Engineer: A lysine on a target loop sits between aspartates of the starting nanobody. The target is a lipocalin/cytosolic fatty-acid binding domain-containing protein from Aureoumbra lagunensis.

Target sequence: MSDPSYIIGTWRSVAHDGEMDKFFTERGIPFPIRKILTLMADHGEVIFEIKNNELVETEVGTFKNTVKEGRPLDGTKVPFVAPDGVKGMTYYEFSDGMIKIIEVVTEDDQVIHEFKQEGDKVIRKISNSKSGTFFTITLARK

Starting nanobody: EVQLVESGGGVVQPGGSLRLSCVASRITVGDDIMAWYRQTPGNQRDWLATIIPDGTLFYADSVKGRFTVSRDNAKNTVYLQMNSLRPEDTALYYCRDFLDNYWGQGTLVTVSS

Predicted structure:
């Protein structure tokens, strides 16, 4: 089994790059909310943990934390709901030397999160498989 | 688990008004980004209005001036006041908790003469 240990801990967002607004537009996020999400990307905090053999992500907010669906480290797919309300599946994968989280709406319509180590930082690349549009978030340990 | 229960839908004549309610449990509406959407058969859900924790309001151009989103934190409830209703407003209306990504089951609004 792959070893996700490099991602475990508390991370803060310190930079972003790429086509974030275009990405969110393609995923059906309305303009006012895209602006809010972009601001969160510049000031965000995320916690990764392993609980019950699942990778668990918690987004830290000003007023509350949001815990994402745990993804089994064996790659078992679990249900998720896309931002536009469409139901799909999500799973953990380790490939190309890195952690990946795959969100599948249809075989041809996926959002891929890739977590590449870059020194003491992690670059989270989020891409739309259908269009190739992507953006990155640079994570630094808190 | 989070539950969002919409109510207040019904049949109304053009030019009429309805007030929709969304009662939340296990979240605090004042700490979340709460939104209203609507859906007609065969189409994607359309965003209508959003209220964020600081009270700032956002509206889609199609409903601006006719619809008002508000909340009552004591009742943990979000409202959509719909005025000057038109036949094209006929749809299933959904409440959404954006940060936790939960949706209600919807309440039907029919605008017909």
């Amino acid at each position: 089994m792959s070893d996700p240990s490099y991602i475990i801990g508390t991370w803060r967002s310190v930079a972003h790059d790429g086509e974030m607004d275009k990405f969110f537009t393609e995923r059906g996020i309305p303009f006012p909310i895209r602006k809010i999400l972009t601001l969160m990307a510049d000031h965000g905090e995320v916690i990764f943990e392993i609980k019950n053999n699942e990778l668990v992500e918690t987004e830290v907010g000003t007023f509350k934390n949001t815990v994402k669906e745990g993804r089994p480290l064996d790659g078992t797919k679990v249900p998720f709901v896309a931002p536009d309300g469409v139901k799909g599946m999500t799973y953990y994968e380790f490939s190309d030397g890195m952690i990946k989280i795959i969100e599948v709406v249809t075989e041809d319509d996926q959002v891929i999160h890739e977590f590449k180590q870059e020194g003491d930082k992690v670059i989270r690349k989020i891409s739309n498989s259908k269009s190739g549009t992507f953006f990155t978030i640079t994570l630094a340990r808190k | 688990e989070v539950q969002l229960v919409e109510s207040g839908g019904g049949v109304v004549q053009p030019g009429g008004s309805l007030r929709l309610s969304c009662v939340a449990s296990r979240i605090t509406v004042g700490d979340d980004i709460m939104a209203w959407y609507r859906q007609t058969p065969g189409n994607q859900r359309d965003w209508l209005a959003t209220i964020i924790p600081d009270g700032t309001l956002f509206y889609a151009d199609s409903v601006k001036g006719r619809f008002t989103v508000s909340r009552d934190n004591a009742k943990n409830t979000v409202y959509l006041q719909m005025n000057s209703l038109r036949p094209e407003d006929t749809a299933l209306y959904y409440c959404r908790d954006f940060l936790d990504n939960y949706w209600g089951q919807g309440t039907l609004v029919t605008v017909s003469s």

Analyst: That lysine is target K64. Numbering runs sequentially along each chain, not by an antibody scheme, and residues are the binder's unless marked as the target's. Every structure and effect on binding here is computed, not measured.

Engineer: D31 in CDR1 grazes target F63 and K64, and N101 in CDR3 hydrogen-bonds to the backbone of target V81. How would you categorise D31→E/N101→Y: affinity-enhancing, reducing or neutral?

Analyst: Affinity-reducing, by prediction, so the start remains the incumbent, our best design so far. No reliable pose emerges. Losing the backbone bond may matter, but the substitutions can't be separated.

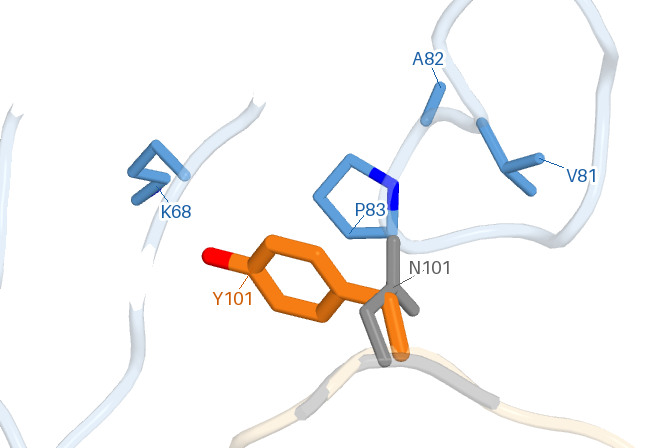
N101→Y beside target K68, V81, A82 and P83, with the old side chain gray, the new one orange and target residues blue. The close-ups each come from a single predicted structure, whose polar contacts are dashed; the text goes by what most predictions agree on, which may be fewer bonds.

Engineer: I27 in CDR1 brushes target K64, while L57 in CDR2 has no lasting contact. Would you expect I27→F/L57→K to destabilise the complex?

Analyst: No, it is predicted to be stabilised, and both substitutions carry forward. Neither new side chain gains a contact. Elsewhere, F98 settles against target P30 and R96 stops packing against target P83, which doesn't clearly explain the gain.

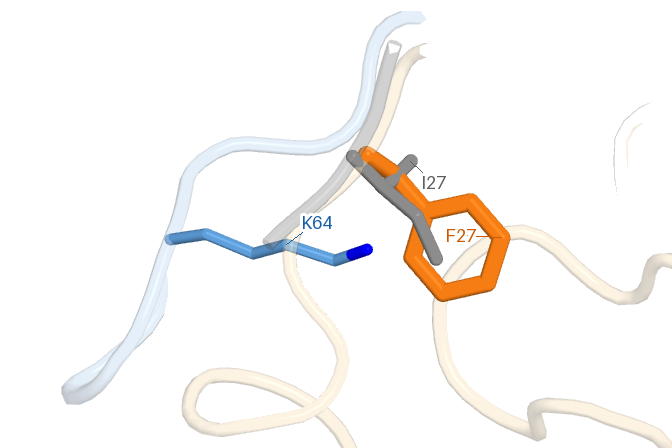
I27→F beside target K64.

Engineer: G30 has no regular partner. L99 lies against target M40 and K64, with a backbone hydrogen bond to target T66. True or false: with G30→S/L99→Q, the design no longer binds as well as the incumbent.

Analyst: True, it is predicted to bind far less well, with no dependable pose. Polar glutamine may be a poor replacement for leucine against methionine and the lysine's hydrocarbon stem.

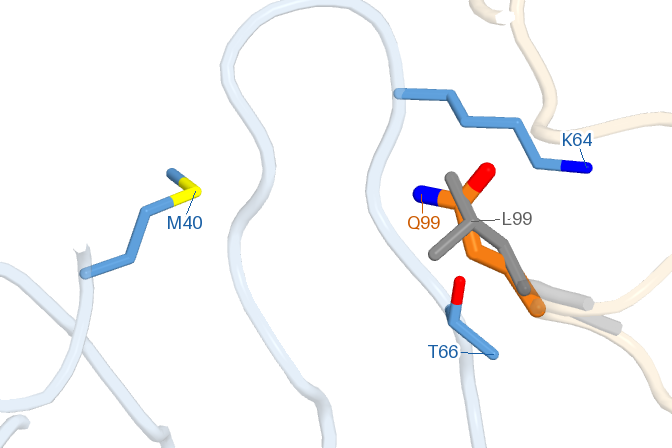
L99→Q with target M40, K64 and T66.

Engineer: F27 skims target K64, and G30 still lacks a partner. Which category fits F27→I/G30→S?

Analyst: Predicted affinity-reducing. Contacts at both positions are unchanged. Binder I33 meets target I36 and R96 regains its packing against target P83, while F98 leaves target P30. This partly undoes the earlier rearrangement, hinting that F27 acts indirectly, though S30 could contribute.

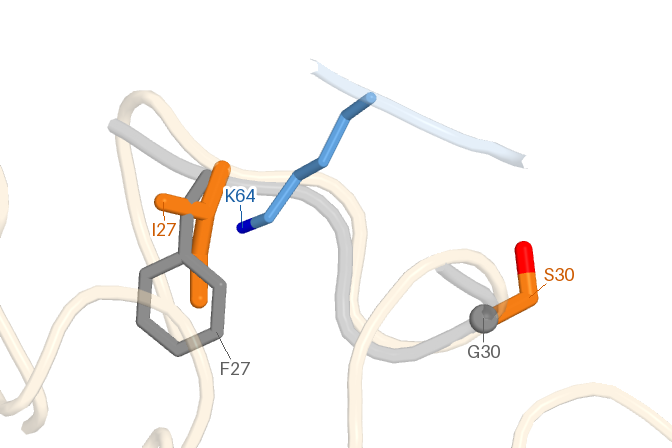
F27→I/G30→S with target K64.

Engineer: D32 rests against target K64 and forms a salt bridge with it, and F58 in CDR2 covers target P32. Should D32→S/F58→G destabilise the complex?

Analyst: Yes, the modelled complex is greatly destabilised. S32 hydrogen-bonds to the lysine, and G58 hardly reaches the proline. The pose shifts, with D97 bridging to target K64 and L99 leaving it. Both the lost charge and the lost ring plausibly hurt.

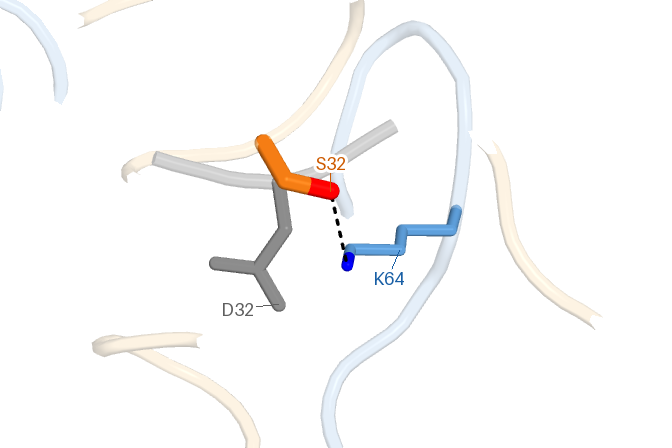
D32→S beside target K64.

Engineer: P53 in CDR2 leans on target F63, and F58 on target P32. True or false: P53→R/F58→L weakens binding.

Analyst: True, predicted binding is far weaker, and no pose is trustworthy. A long, charged arginine may fit badly where compact proline meets an aromatic ring, but leucine could share the blame.

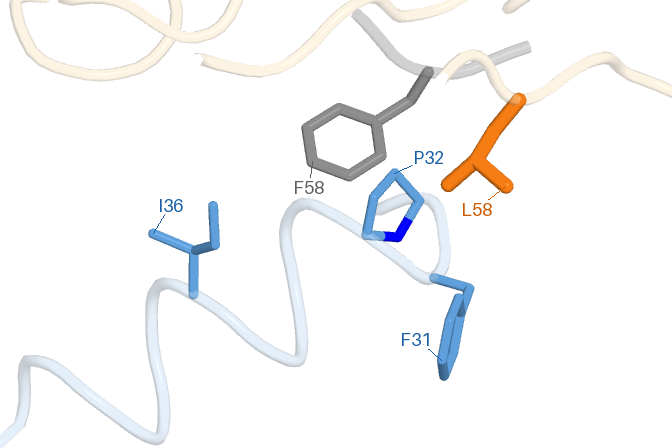
F58→L with target F31, P32 and I36.

Engineer: T50 in CDR2 touches target I33, and R96 in CDR3 hydrogen-bonds to the backbone of target P83. Is T50→L/R96→N enhancing, reducing or neutral?

Analyst: Strongly affinity-enhancing in the prediction, making this the incumbent. L50 spans target P32 and I33, while N96 holds no steady contact. F98 gains target L37 and loses target P30, and I52 leaves target I36. Leucine probably suits this nonpolar helix surface better than threonine, although removing arginine may also help.

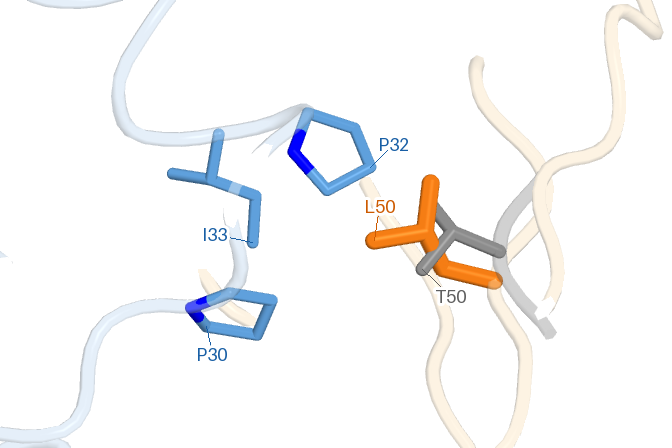
T50→L with target P30, P32 and I33.

Engineer: F98 now nestles against target I33 and L37, and F27 still skims target K64. Would you expect F27→L/F98→K to destabilise the complex?

Analyst: Yes, the predicted loss of stability is large. L27 keeps the glancing contact, but K98 abandons the helix for a hydrogen bond to the backbone of target P83. That probably can't repay the lost hydrophobic packing, though position 27 changes too.

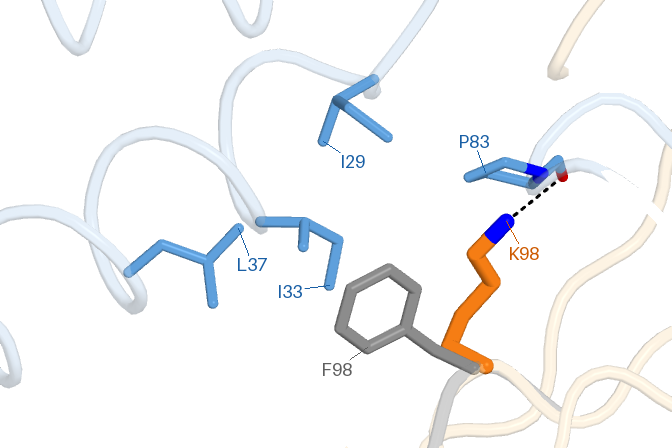
F98→K with target I29, I33, L37 and P83.

Engineer: L99 lies along target K64, and G30 remains unengaged. True or false: G30→S/L99→M binds less well than the incumbent.

Analyst: False, it is predicted to bind about as well, and the incumbent stays. S30 finds no partner, M99 keeps the lysine contact, and D100 gains a hydrogen bond to target T66. Methionine seems an adequate nonpolar stand-in, which casts suspicion on glutamine in the earlier pairing with S30.

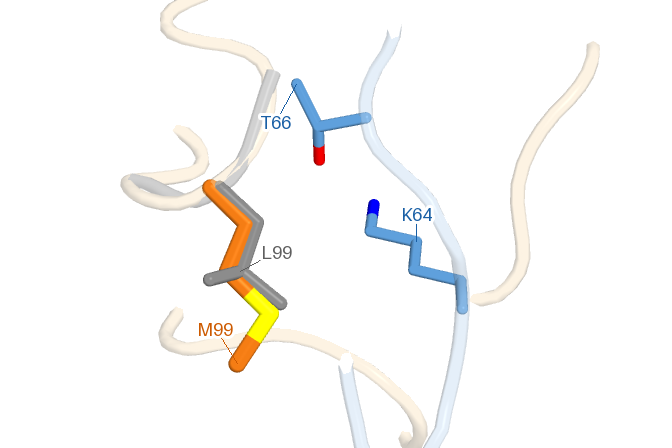
L99→M with target K64 and T66.

Engineer: D32 pairs with target K64, and P53 meets target F63. How would you categorise D32→E/P53→R?

Analyst: Sharply affinity-reducing, as computed, with no convincing pose. Both designs containing R53 fare badly, so arginine is suspect. Glutamate keeps the charge, but its extra length might also misplace the salt bridge.

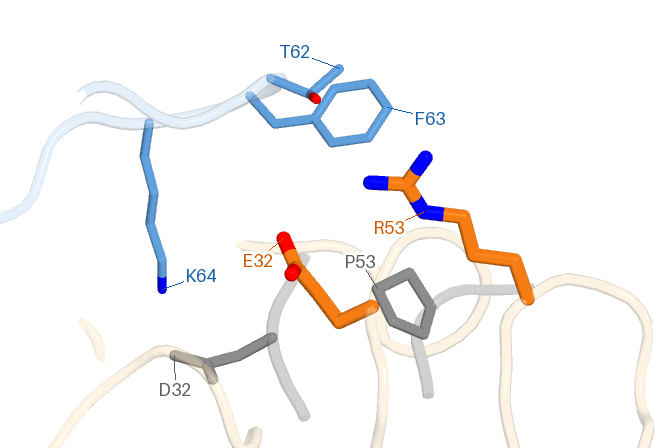
D32→E/P53→R with target T62, F63 and K64.

Engineer: D32 in CDR1 and D100 in CDR3 both form salt bridges with target K64. Would D32→A/D100→T destabilise the complex?

Analyst: Yes, severe destabilisation is expected. A32 loses steady contact and T100 only grazes the lysine, whose positive charge is probably left poorly compensated.

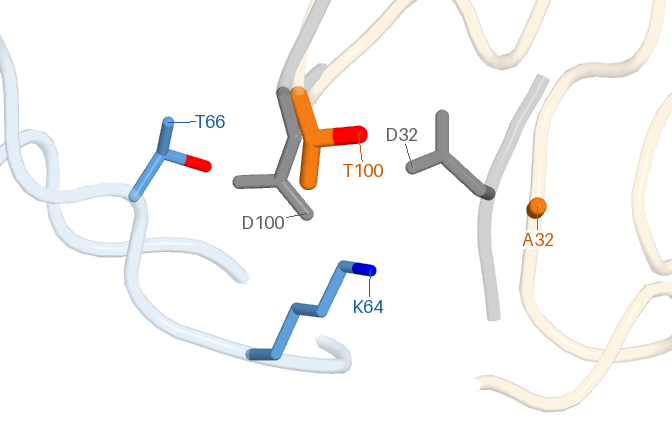
D32→A/D100→T with target K64 and T66.

Engineer: F58 covers target P32, and D100 pairs with target K64. True or false: F58→N/D100→Q falls short of the incumbent.

Analyst: True, modelled binding is much weaker. N58 still meets the proline, and Q100 lies against target K64 and T66 without a salt bridge. Contact alone apparently can't replace the charge, the aromatic surface, or both.

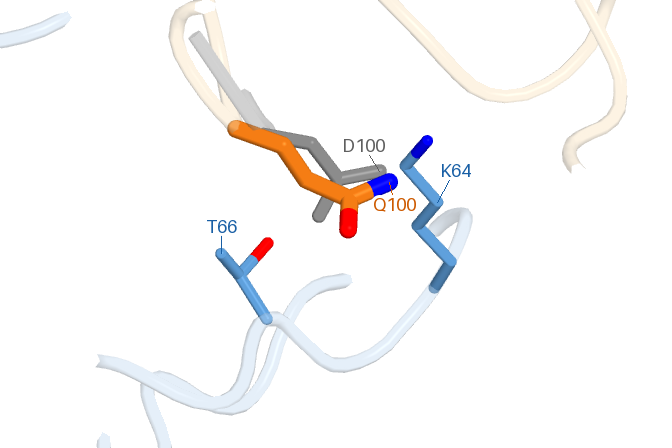
D100→Q with target K64 and T66.

Engineer: Starting from those same proline and lysine contacts, which category fits F58→Y/D100→A?

Analyst: Affinity-reducing, by a wide predicted margin. Y58 preserves the packing against target P32, whereas A100 scarcely reaches target K64 and T66. The missing salt bridge is the likelier cause.

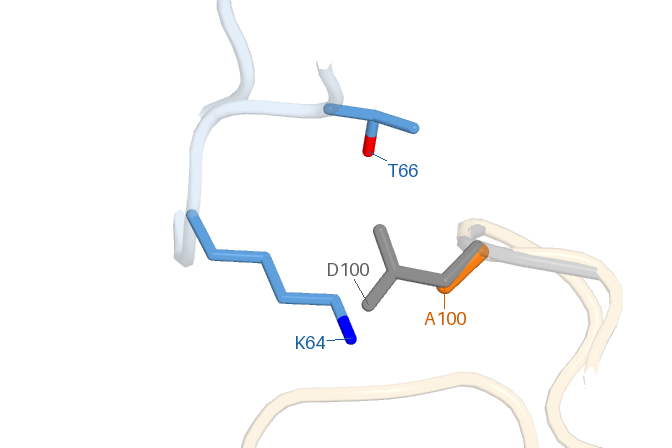
D100→A with target K64 and T66.

Engineer: F58 rests on target P32, and L99 on target K64. Would you expect F58→Y/L99→F to destabilise the complex?

Analyst: No, predicted stability stays about the same, and the incumbent is kept. Both new rings retain those contacts. Tyrosine thus appears tolerated, strengthening the case against A100 in the previous design.

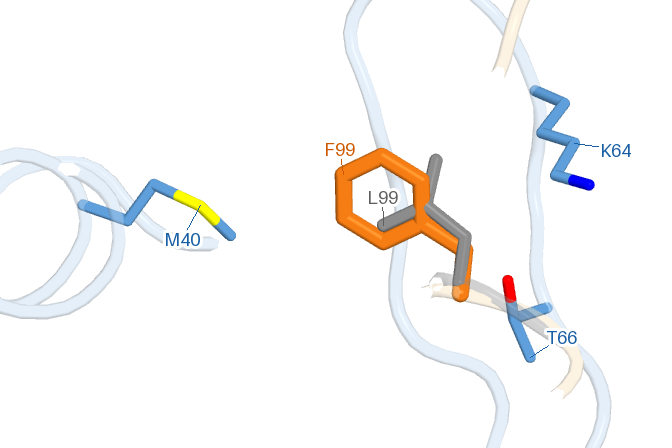
L99→F with target M40, K64 and T66.

Engineer: F27 brushes target K64, and L50 sits against target P32 and I33. True or false: reverting both, F27→I/L50→T, weakens binding.

Analyst: True, it is predicted to bind far less well. I27 still brushes the lysine and binder I33 picks up target I36, but T50 only skims target P32 and I33. N96 is retained, so it seems insufficient alone. Leucine's packing probably matters, though neither reversion is isolated.

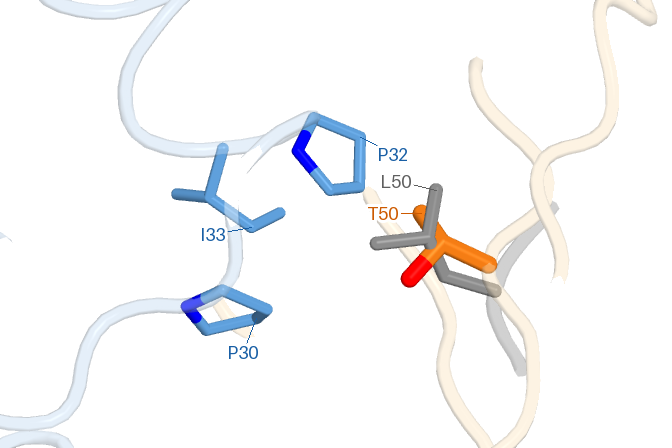
L50→T with target P30, P32 and I33.

Engineer: Which design comes out best overall?

Analyst: The one carrying I27→F/T50→L/L57→K/R96→N, predicted to bind far better than the start, with a confidently modelled interface.

Final sequence: EVQLVESGGGVVQPGGSLRLSCVASRFTVGDDIMAWYRQTPGNQRDWLALIIPDGTKFYADSVKGRFTVSRDNAKNTVYLQMNSLRPEDTALYYCNDFLDNYWGQGTLVTVSS

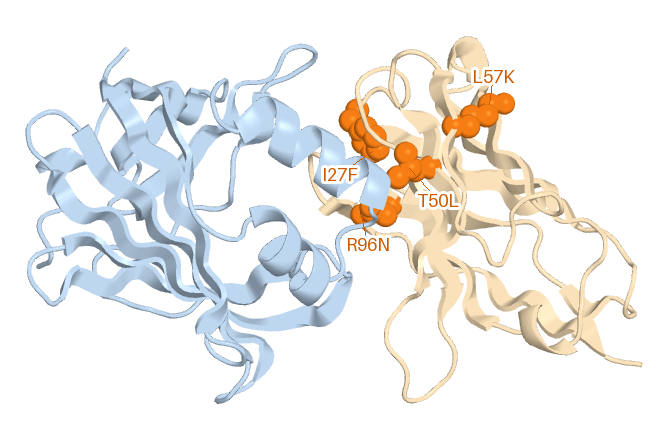
The final complex, with the target pale blue, the binder pale orange and side chains that differ from the start as orange spheres.

Engineer: What does this target want from a binder?

Analyst: The predictions favour aspartates at 32 and 100 around target K64, joined by D97 in the final model. Position 99 lies against that lysine and accepts nonpolar leucine, methionine or phenylalanine. On the helix bearing target P32, I33 and L37, they favour hydrophobic cover from L50, F98 and either phenylalanine or tyrosine at 58. They also favour keeping P53 against target F63, N101 bonded to the backbone of target V81 and A82, and F27, whose apparent benefit its contacts don't explain.

Designs fare worse in the predictions when they neutralise 32 or 100, shrink 50 or 58, or introduce R53, K98 or Q99. Because the substitutions come in pairs, each of these single-position lessons remains an inference.